# Designing an antibody Fv against a BrnT family toxin

The target was a BrnT family toxin: MCVGQVVFEWNNEKNAKNKKKHGVDFEEAITIFFNMPLRVVFDPDHSEKEDRYIAIGISIKSRTLVVVHCESEDGKLVRIISARKATKNEAKILLGE

The starting Fv, numbered sequentially along each chain, was: VH: EVQLQQSGAELVKPGASVKLSCTASGFTITDDYIHWVKQRPEQGLEWIGRINAKSGVTKYDPKFQGKATITADTSSNSAYLQLSSLTSEDTAVYYCSRKDDDGTLDYWGQGTLVTVSA VL: DIQMTQSPSSLSASLGGKVTITCKASQDRFGNKAWYQHKPGKGPRLLIHYAESRPPGIPSRFSGSGSGRDYSFSISNLEPEDIATYYCLQSSGRSTFGGGTKLEIK

Structure prediction before any mutation:
């Protein structure tokens, strides 16, 4: 099913490195954005040219992931920077703890 | 193998300026942020600032505004820290570090000692 | 801006023992919390990131925990090479180090 209006992109070399480092590819990472629950927080370490966010959600492989991404101003273009499995304490964020 | 190689120790006089270098190997500096950290003798680590080497955009701790200038040169795969109007308070070891895509300062240079002495 | 209040400032402990160091953040902000070992003449060494995870190659005697504003770091089975200064770091926004903990082993 197409939700229609969000385009995901990434650097292919970063995807390969991330899979080697974390065992997560960006194809799995983007699936958290189509599932609930999803928590997105702003990462203030960015410059004004790049809004960086951190998302926590559940992937299609039933893993809780932490995904670093940049978004366009309207949120319709999402560039994936990194993805990893959440720690146990990080996963509690989805539960409201 | 990721490495950050820093320039050698500096002995400089008060009022002068110095420019320290940090050269990356095993990664391209435009892929990550380069951070600079100060450690005075008998004191802790202080964050100075960082640069996005791709865009050239910097951010500084307010304590170092006007003291420190961070630059990068993508052709040499290097970042630089310039310290101006040196005083004895600037005597310290200065470290560079990489912030990876996950937000971790994972690799560090060996440090550069700057000694400000009359 | 987040301040990191690290305690204690110094510790003395016996070989084979265990120590625990704490950091309290001034604000509850999601972001990477890390712990570093620092020895003179060398750059800081990453021991713990994401508050509780060890990077590859870090011995299991190093551990971290915490969430929200309260973080702790422990070294068990202390060895002579653990003589160092230890720092917590938060790196969301401006990076802020704790004041450091000098560890001595007797």
């Amino acid at each position: 099913m197409c939700v229609g209006q969000v385009v995901f992109e990434w650097n292919n070399e970063k995807n390969a490195k991330n899979k080697k480092k974390h065992g997560v590819d960006f194809e799995e990472a983007i699936t958290i954005f189509f599932n609930m629950p999803l928590r997105v927080v702003f990462d203030p370490d960015h410059s004004e040219k790049e809004d960086r966010y951190i998302a926590i959600g559940i992937s299609i492989k039933s893993r809780t992931l932490v995904v670093v991404h940049c978004e366009s101003e309207d949120g319709k273009l999402v560039r994936i920077i990194s993805a990893r499995k959440a720690t146990k304490n990080e996963a509690k964020i989805l539960l409201g703890e | 193998e990721v490495q950050l190689q820093q320039s050698g120790a500096e002995l400089v006089k008060p009022g002068a300026s110095v420019k320290l270098s940090c050269t990356a190997s095993g990664f391209t500096i435009t892929d990550d942020y380069i951070h600079w950290v100060k450690q005075r003798p008998e004191q802790g680590l202080e964050w100075i600032g960082r640069i996005n080497a791709k865009s050239g955009v910097t951010k500084y701790d307010p304590k170092f505004q006007g003291k420190a200038t961070i630059t990068a040169d993508t052709s040499s795969n290097s970042a630089y820290l310039q310290l101006s109007s040196l005083t004895s308070e600037d005597t310290a070891v200065y470290y560079c570090s990489r912030k990876d895509d996950d937000g971790t300062l994972d690799y560090w240079g060996q440090g550069t000692l700057v000694t400000v002495s009359a | 801006d987040i301040q990191m209040t690290q305690s204690p400032s110094s510790l003395s402990a016996s070989l084979g023992g265990k120590v625990t160091i704490t950091c309290k953040a001034s604000q509850d902000r999601f972001g990477n919390k890390a712990w570093y070992q620092h020895k003179p003449g060398k750059g800081p060494r990453l021991l713990i990131h994401y508050a509780e995870s060890r990077p590859p190659g870090i011995p299991s005697r190093f551990s971290g925990s915490g969430s929200g504003r309260d973080y702790s770091f422990s070294i068990s089975n202390l060895e002579p090479e653990d003589i160092a200064t230890y720092y917590c770091l938060q790196s969301s926004g401006r990076s802020t180090f704790g004041g450091g903990t000098k560890l001595e082993i007797k």

Binding was never measured; all structures and effects here came from a structure prediction model.

## The light-chain loops and the acidic heavy CDR3

With heavy D31S and light Y50W/E52D, interaction with the target was predicted to be strongly disfavoured. In the starting baseline, the heavy D31 backbone hydrogen-bonded to target K14, light Y50 lay against target R84, and light E52 hydrogen-bonded to target T87 and N89. A shorter aspartate may have fallen short of that pair, but the mutant could not be placed reliably.

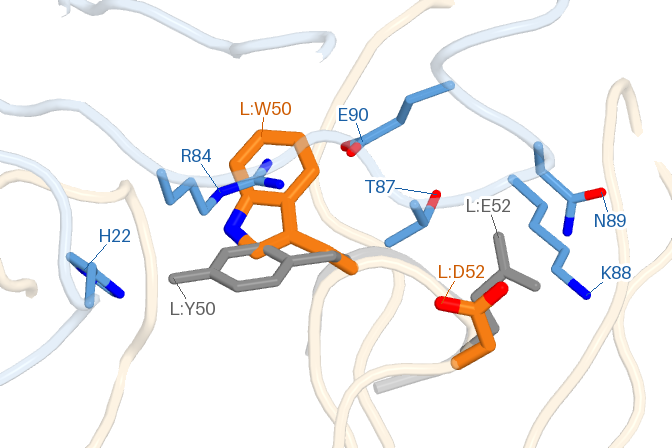
Light Y50W/E52D near target R84, T87 and N89, with old side chains gray, new ones orange and target residues blue. Throughout, dashed lines are the polar contacts of just the one model drawn; the discussion ignores those that don't recur across predictions.

Heavy K59Y/D101W with light G93I greatly weakened predicted binding. Heavy D101 had formed a salt bridge with target K14 and rested against target I81, heavy K59 had bonded to the target P44 backbone, and light G93 had grazed the same loop. No dependable pose emerged, though trading a paired charge for a bulky ring was a plausible cost.

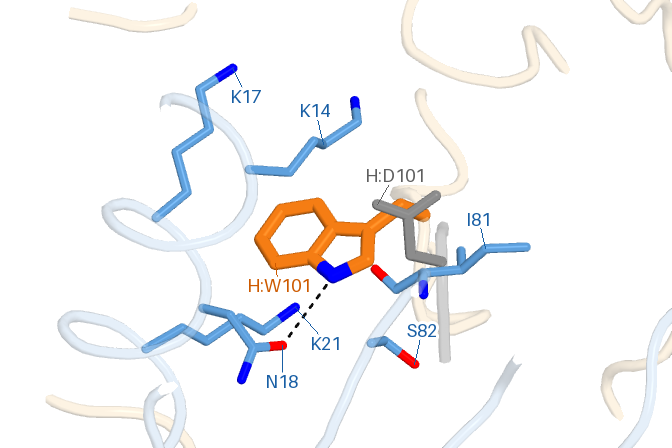
Heavy D101W near target K14, I81 and S82.

Within the light chain, Y50K/G93R sharply decreased expected affinity. The mutant's contacts were unresolved, but lysine replaced the ring lying against target R84, and the like charges may have repelled.

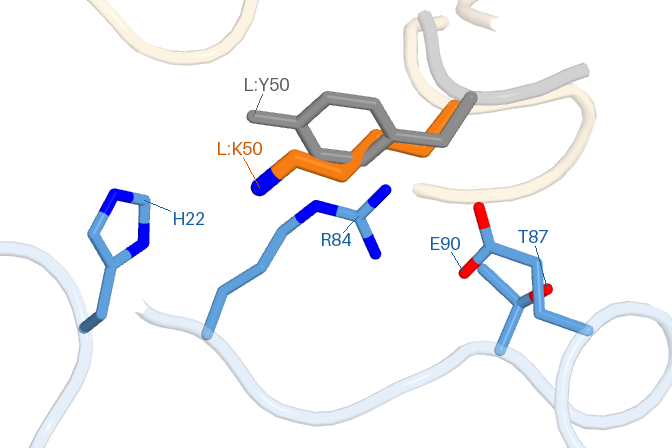
Light Y50K near target R84.

Under light F30N/G93S, the modelled interaction was disfavoured. Light F30 had covered target I54, I56, E90 and I93, whereas asparagine met only target V41, probably being too small and polar for this largely hydrophobic patch. Light S93 gained a hydrogen bond to the target D45 backbone, but heavy K59, heavy K99 and light E52 lost bonds to target P44, D45 and N89, respectively.

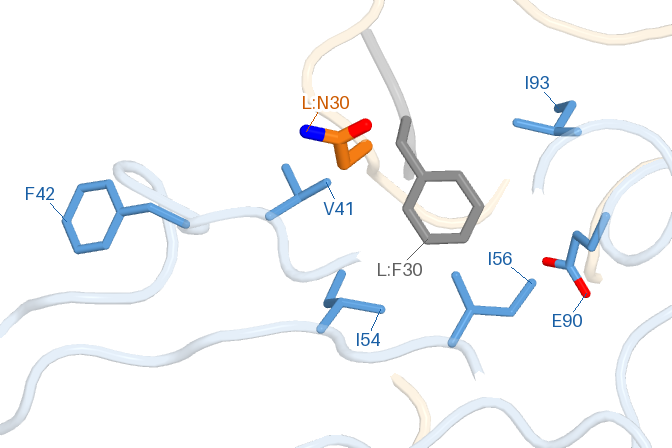
Light F30N near target V41, I54, I56 and I93.

Heavy K59N with light Y50D/E52Q severely weakened computed binding. The swaps shortened the side chain reaching target P44, removed the ring beside target R84 and neutralised the partner of target T87 and N89. Aspartate could in principle pair with that arginine, but there was no reliable pose to show it.

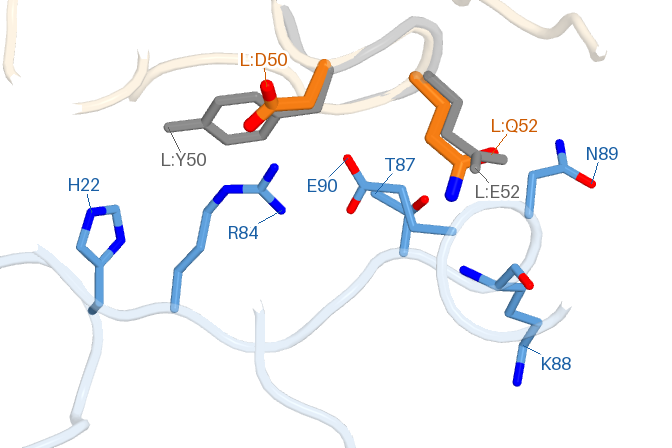
Light Y50D/E52Q laid onto the baseline pose, near target R84, T87 and N89.

In the heavy chain, D31F/D101S greatly decreased predicted affinity. Both aspartates had engaged target K14, heavy D31 through its backbone and heavy D101 through its charge. Serine cannot form that salt bridge, a possible cause, although the mutant's placement remained uncertain.

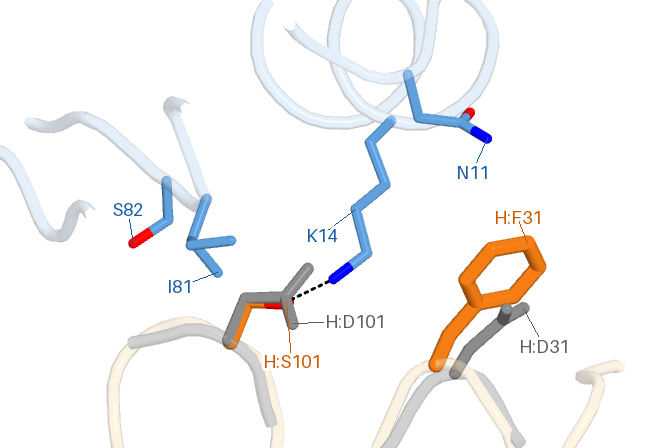
Heavy D31F/D101S near target K14, I81 and S82.

With light F30L/E52Y/G93D, the computed interaction was heavily disfavoured. Leucine kept the phenylalanine's partners and added target V41, and heavy Y33 gained contact with target R52. Light Y52, however, only leaned on target T87, without the glutamate's hydrogen bonds, while light D93 brought an acid near target D43. Either could have contributed, as could the lost phenyl ring.

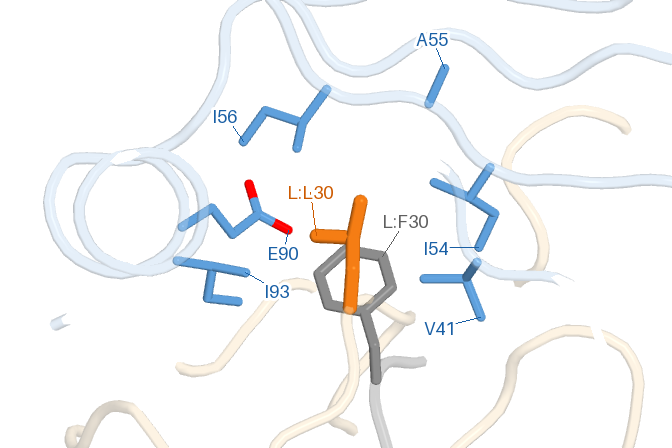
Light F30L near target V41, I54, I56 and I93.

Heavy K59T/D102Y with light Y50T weakened modelled binding drastically. Heavy D102 had paired with target K21 and hydrogen-bonded to target H22 and S82, a network that tyrosine seemed unlikely to reproduce. The partners of target P44 and R84 changed too, and without a trustworthy pose the cause stayed open.

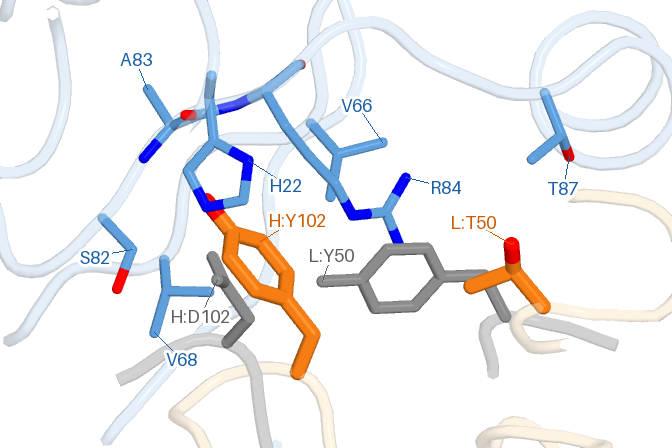
Heavy D102Y and light Y50T near target H22, S82 and R84.

## Around target D45 and K21

Within the light chain, S91T/R94P increased predicted affinity, and this mutant became the baseline. Light T91 only brushed target D45, as serine had, and light P94 just reached it, where arginine had made no lasting contact. These contacts did not explain the gain; the swaps may have steadied the loop.

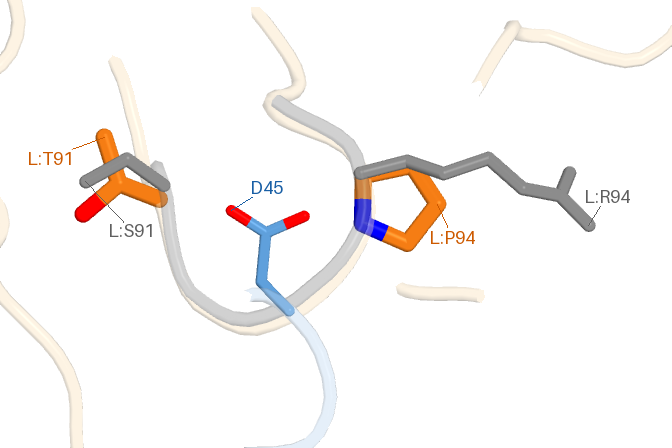
Light S91T/R94P near target D45.

With heavy K59R/D102S and light D28Y, interaction was predicted to be strongly disfavoured relative to the new baseline. Light D28 had lacked a stable partner, while heavy K59 had bonded to target P44 and heavy D102 to target K21, H22 and S82. The new contacts were undetermined, but the missing carboxylate was a likely liability.

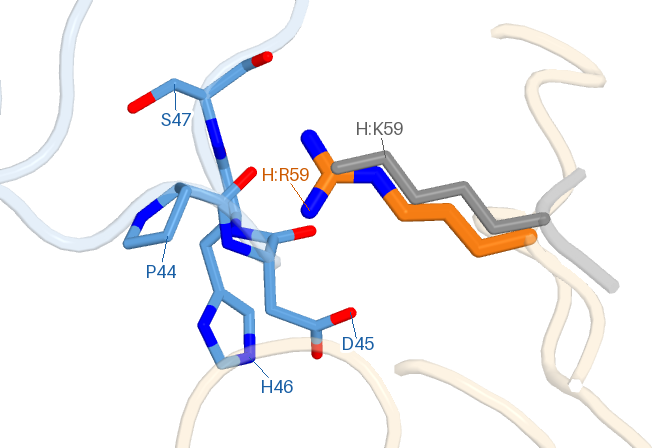
Heavy K59R laid onto the baseline pose, near target P44 and D45.

Heavy Y33L/D102S greatly weakened expected binding. Heavy Y33 had rested against target H46 and hydrogen-bonded to target E48, and leucine offered neither ring nor hydroxyl. Serine again removed the charge facing target K21. Either loss might explain why no convincing complex emerged.

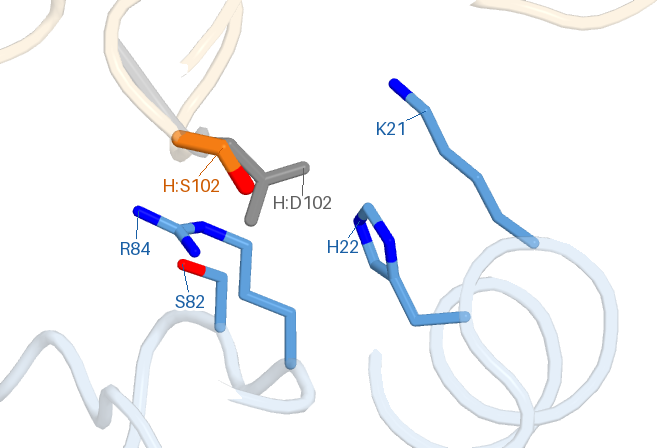
Heavy D102S near target K21, H22 and S82.

## Light CDR1 and the CDR2 loops

In the light chain, G31F/N32R decreased modelled affinity. Neither original residue had held a steady contact. Light F31 now met target N89, E90 and I93, and light R32 formed a salt bridge with target D43, while light F30 lost target E90. The mostly added contacts did not readily explain the decline.

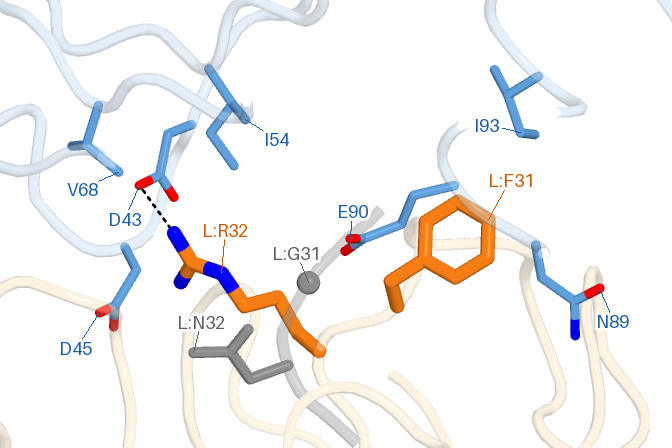
Light G31F/N32R near target D43, N89, E90 and I93, with the old binder laid onto the new pose.

Under light G31F/N32R/A51G, the predicted interaction was favoured, and all three swaps joined the baseline. Where glycine had offered no side chain, light F31 lay against target V41, I54, I56, V66, E90 and I93. Light R32 paired with target D43 and leaned on target I54, while light F30 gave up target I54 and E90 and gained R39. Only light A51G separated this mutant from the previous one. That position made no steady target contact before or after, so removing its methyl group probably gave light F31 room to settle into the hydrophobic patch.

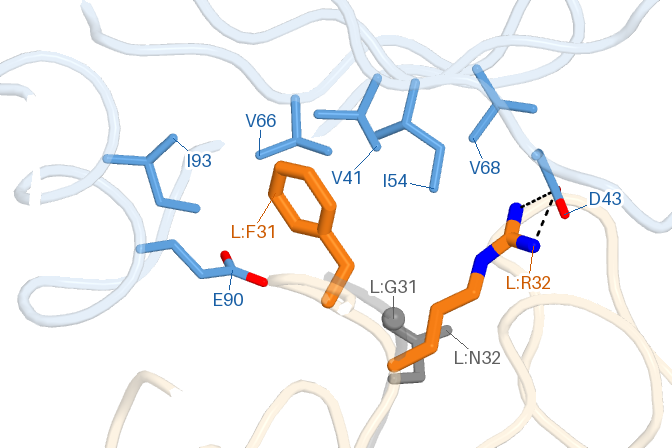
Light G31F/N32R near target V41, D43, I54, V66 and I93.

Heavy K54D/V57I had essentially no effect on computed binding and was not kept. Heavy position 54 still lacked a lasting partner, and the slightly larger isoleucine met target E48 as valine had.

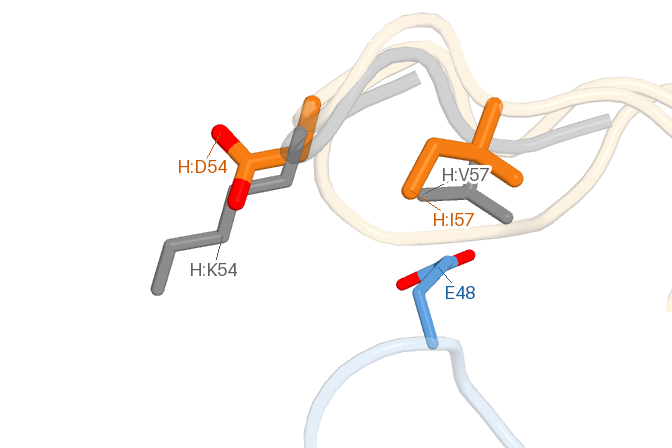
Heavy K54D/V57I near target E48.

Within the Fv, heavy V57I with light R29V/F30L sharply decreased predicted affinity. Heavy I57 still met target E48, but light V29 lost the arginine's glancing contact with target V41 and P44. Light L30 kept target V41 and lost R39 and I93, while light F31 left target V41, I54 and I56 and gained N89. The light-chain swaps had probably disturbed the seating of that ring.

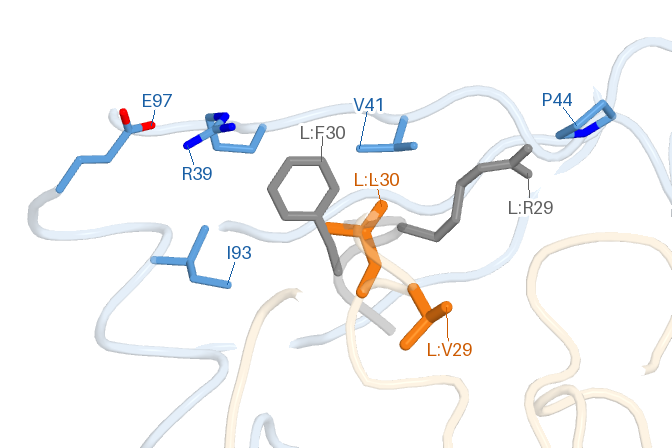
Light R29V/F30L near target R39, V41, P44 and I93.

With light Y50G/E52S/S92K, the modelled interaction was strongly disfavoured. The swaps removed the ring against target R84, shortened the partner of target T87 and N89, and put lysine where serine had skimmed target D43 and P44. The mutant could not be positioned with confidence, so lost light CDR2 contacts were only a plausible cause.

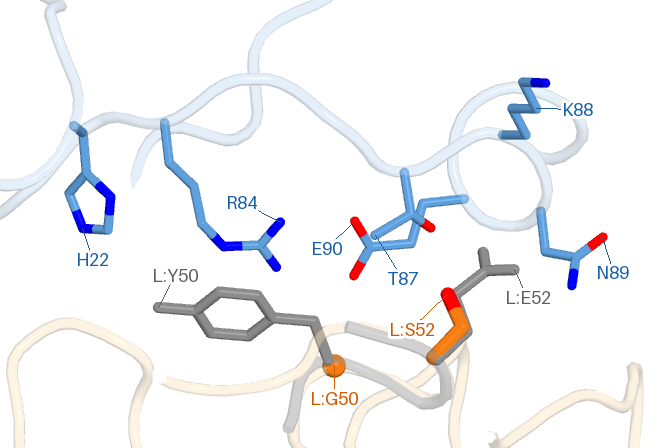
Light Y50G/E52S laid onto the baseline pose, near target R84, T87 and N89.

## The whole interface

The best design carried light G31F/N32R/A51G/S91T/R94P, had a confidently modelled interface and was predicted to bind far better than the start: VH: EVQLQQSGAELVKPGASVKLSCTASGFTITDDYIHWVKQRPEQGLEWIGRINAKSGVTKYDPKFQGKATITADTSSNSAYLQLSSLTSEDTAVYYCSRKDDDGTLDYWGQGTLVTVSA VL: DIQMTQSPSSLSASLGGKVTITCKASQDRFFRKAWYQHKPGKGPRLLIHYGESRPPGIPSRFSGSGSGRDYSFSISNLEPEDIATYYCLQTSGPSTFGGGTKLEIK

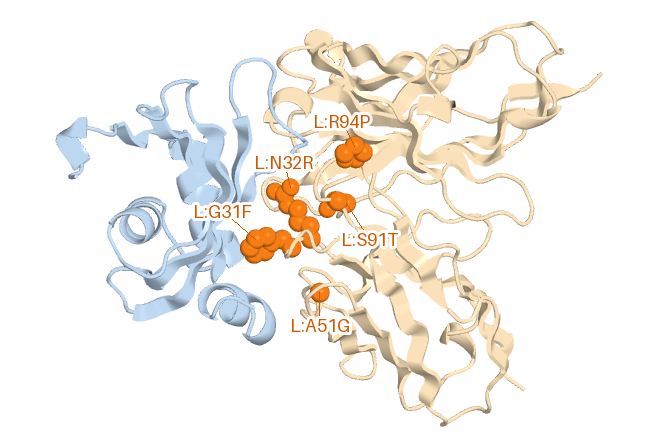
The final complex, with the target pale blue, the binder pale orange and side chains that differ from the start as orange spheres.

The predictions favoured phenylalanines at light 30 and 31 over the target's hydrophobic V41, I54, I56, V66 and I93, and arginine at light 32 opposite target D43. Light F31 and R32 helped only when accompanied by glycine at light 51. Light T91 and P94 helped as a pair despite minimal contact.

Around that patch, the favoured designs kept complementary polar groups: heavy D100, D101 and D102 facing target K14, K21 and H22; heavy R50 and K99 facing target D45; heavy K59 at the target P44 backbone; and light E52 at target T87 and N89. They also kept the light Y50 ring against target R84.

The predictions argued against shrinking light F30, removing the charge of heavy D101 or D102, or replacing heavy Y33, heavy K59, light Y50 or light E52. Those swaps always came with others, so their individual costs remained uncertain.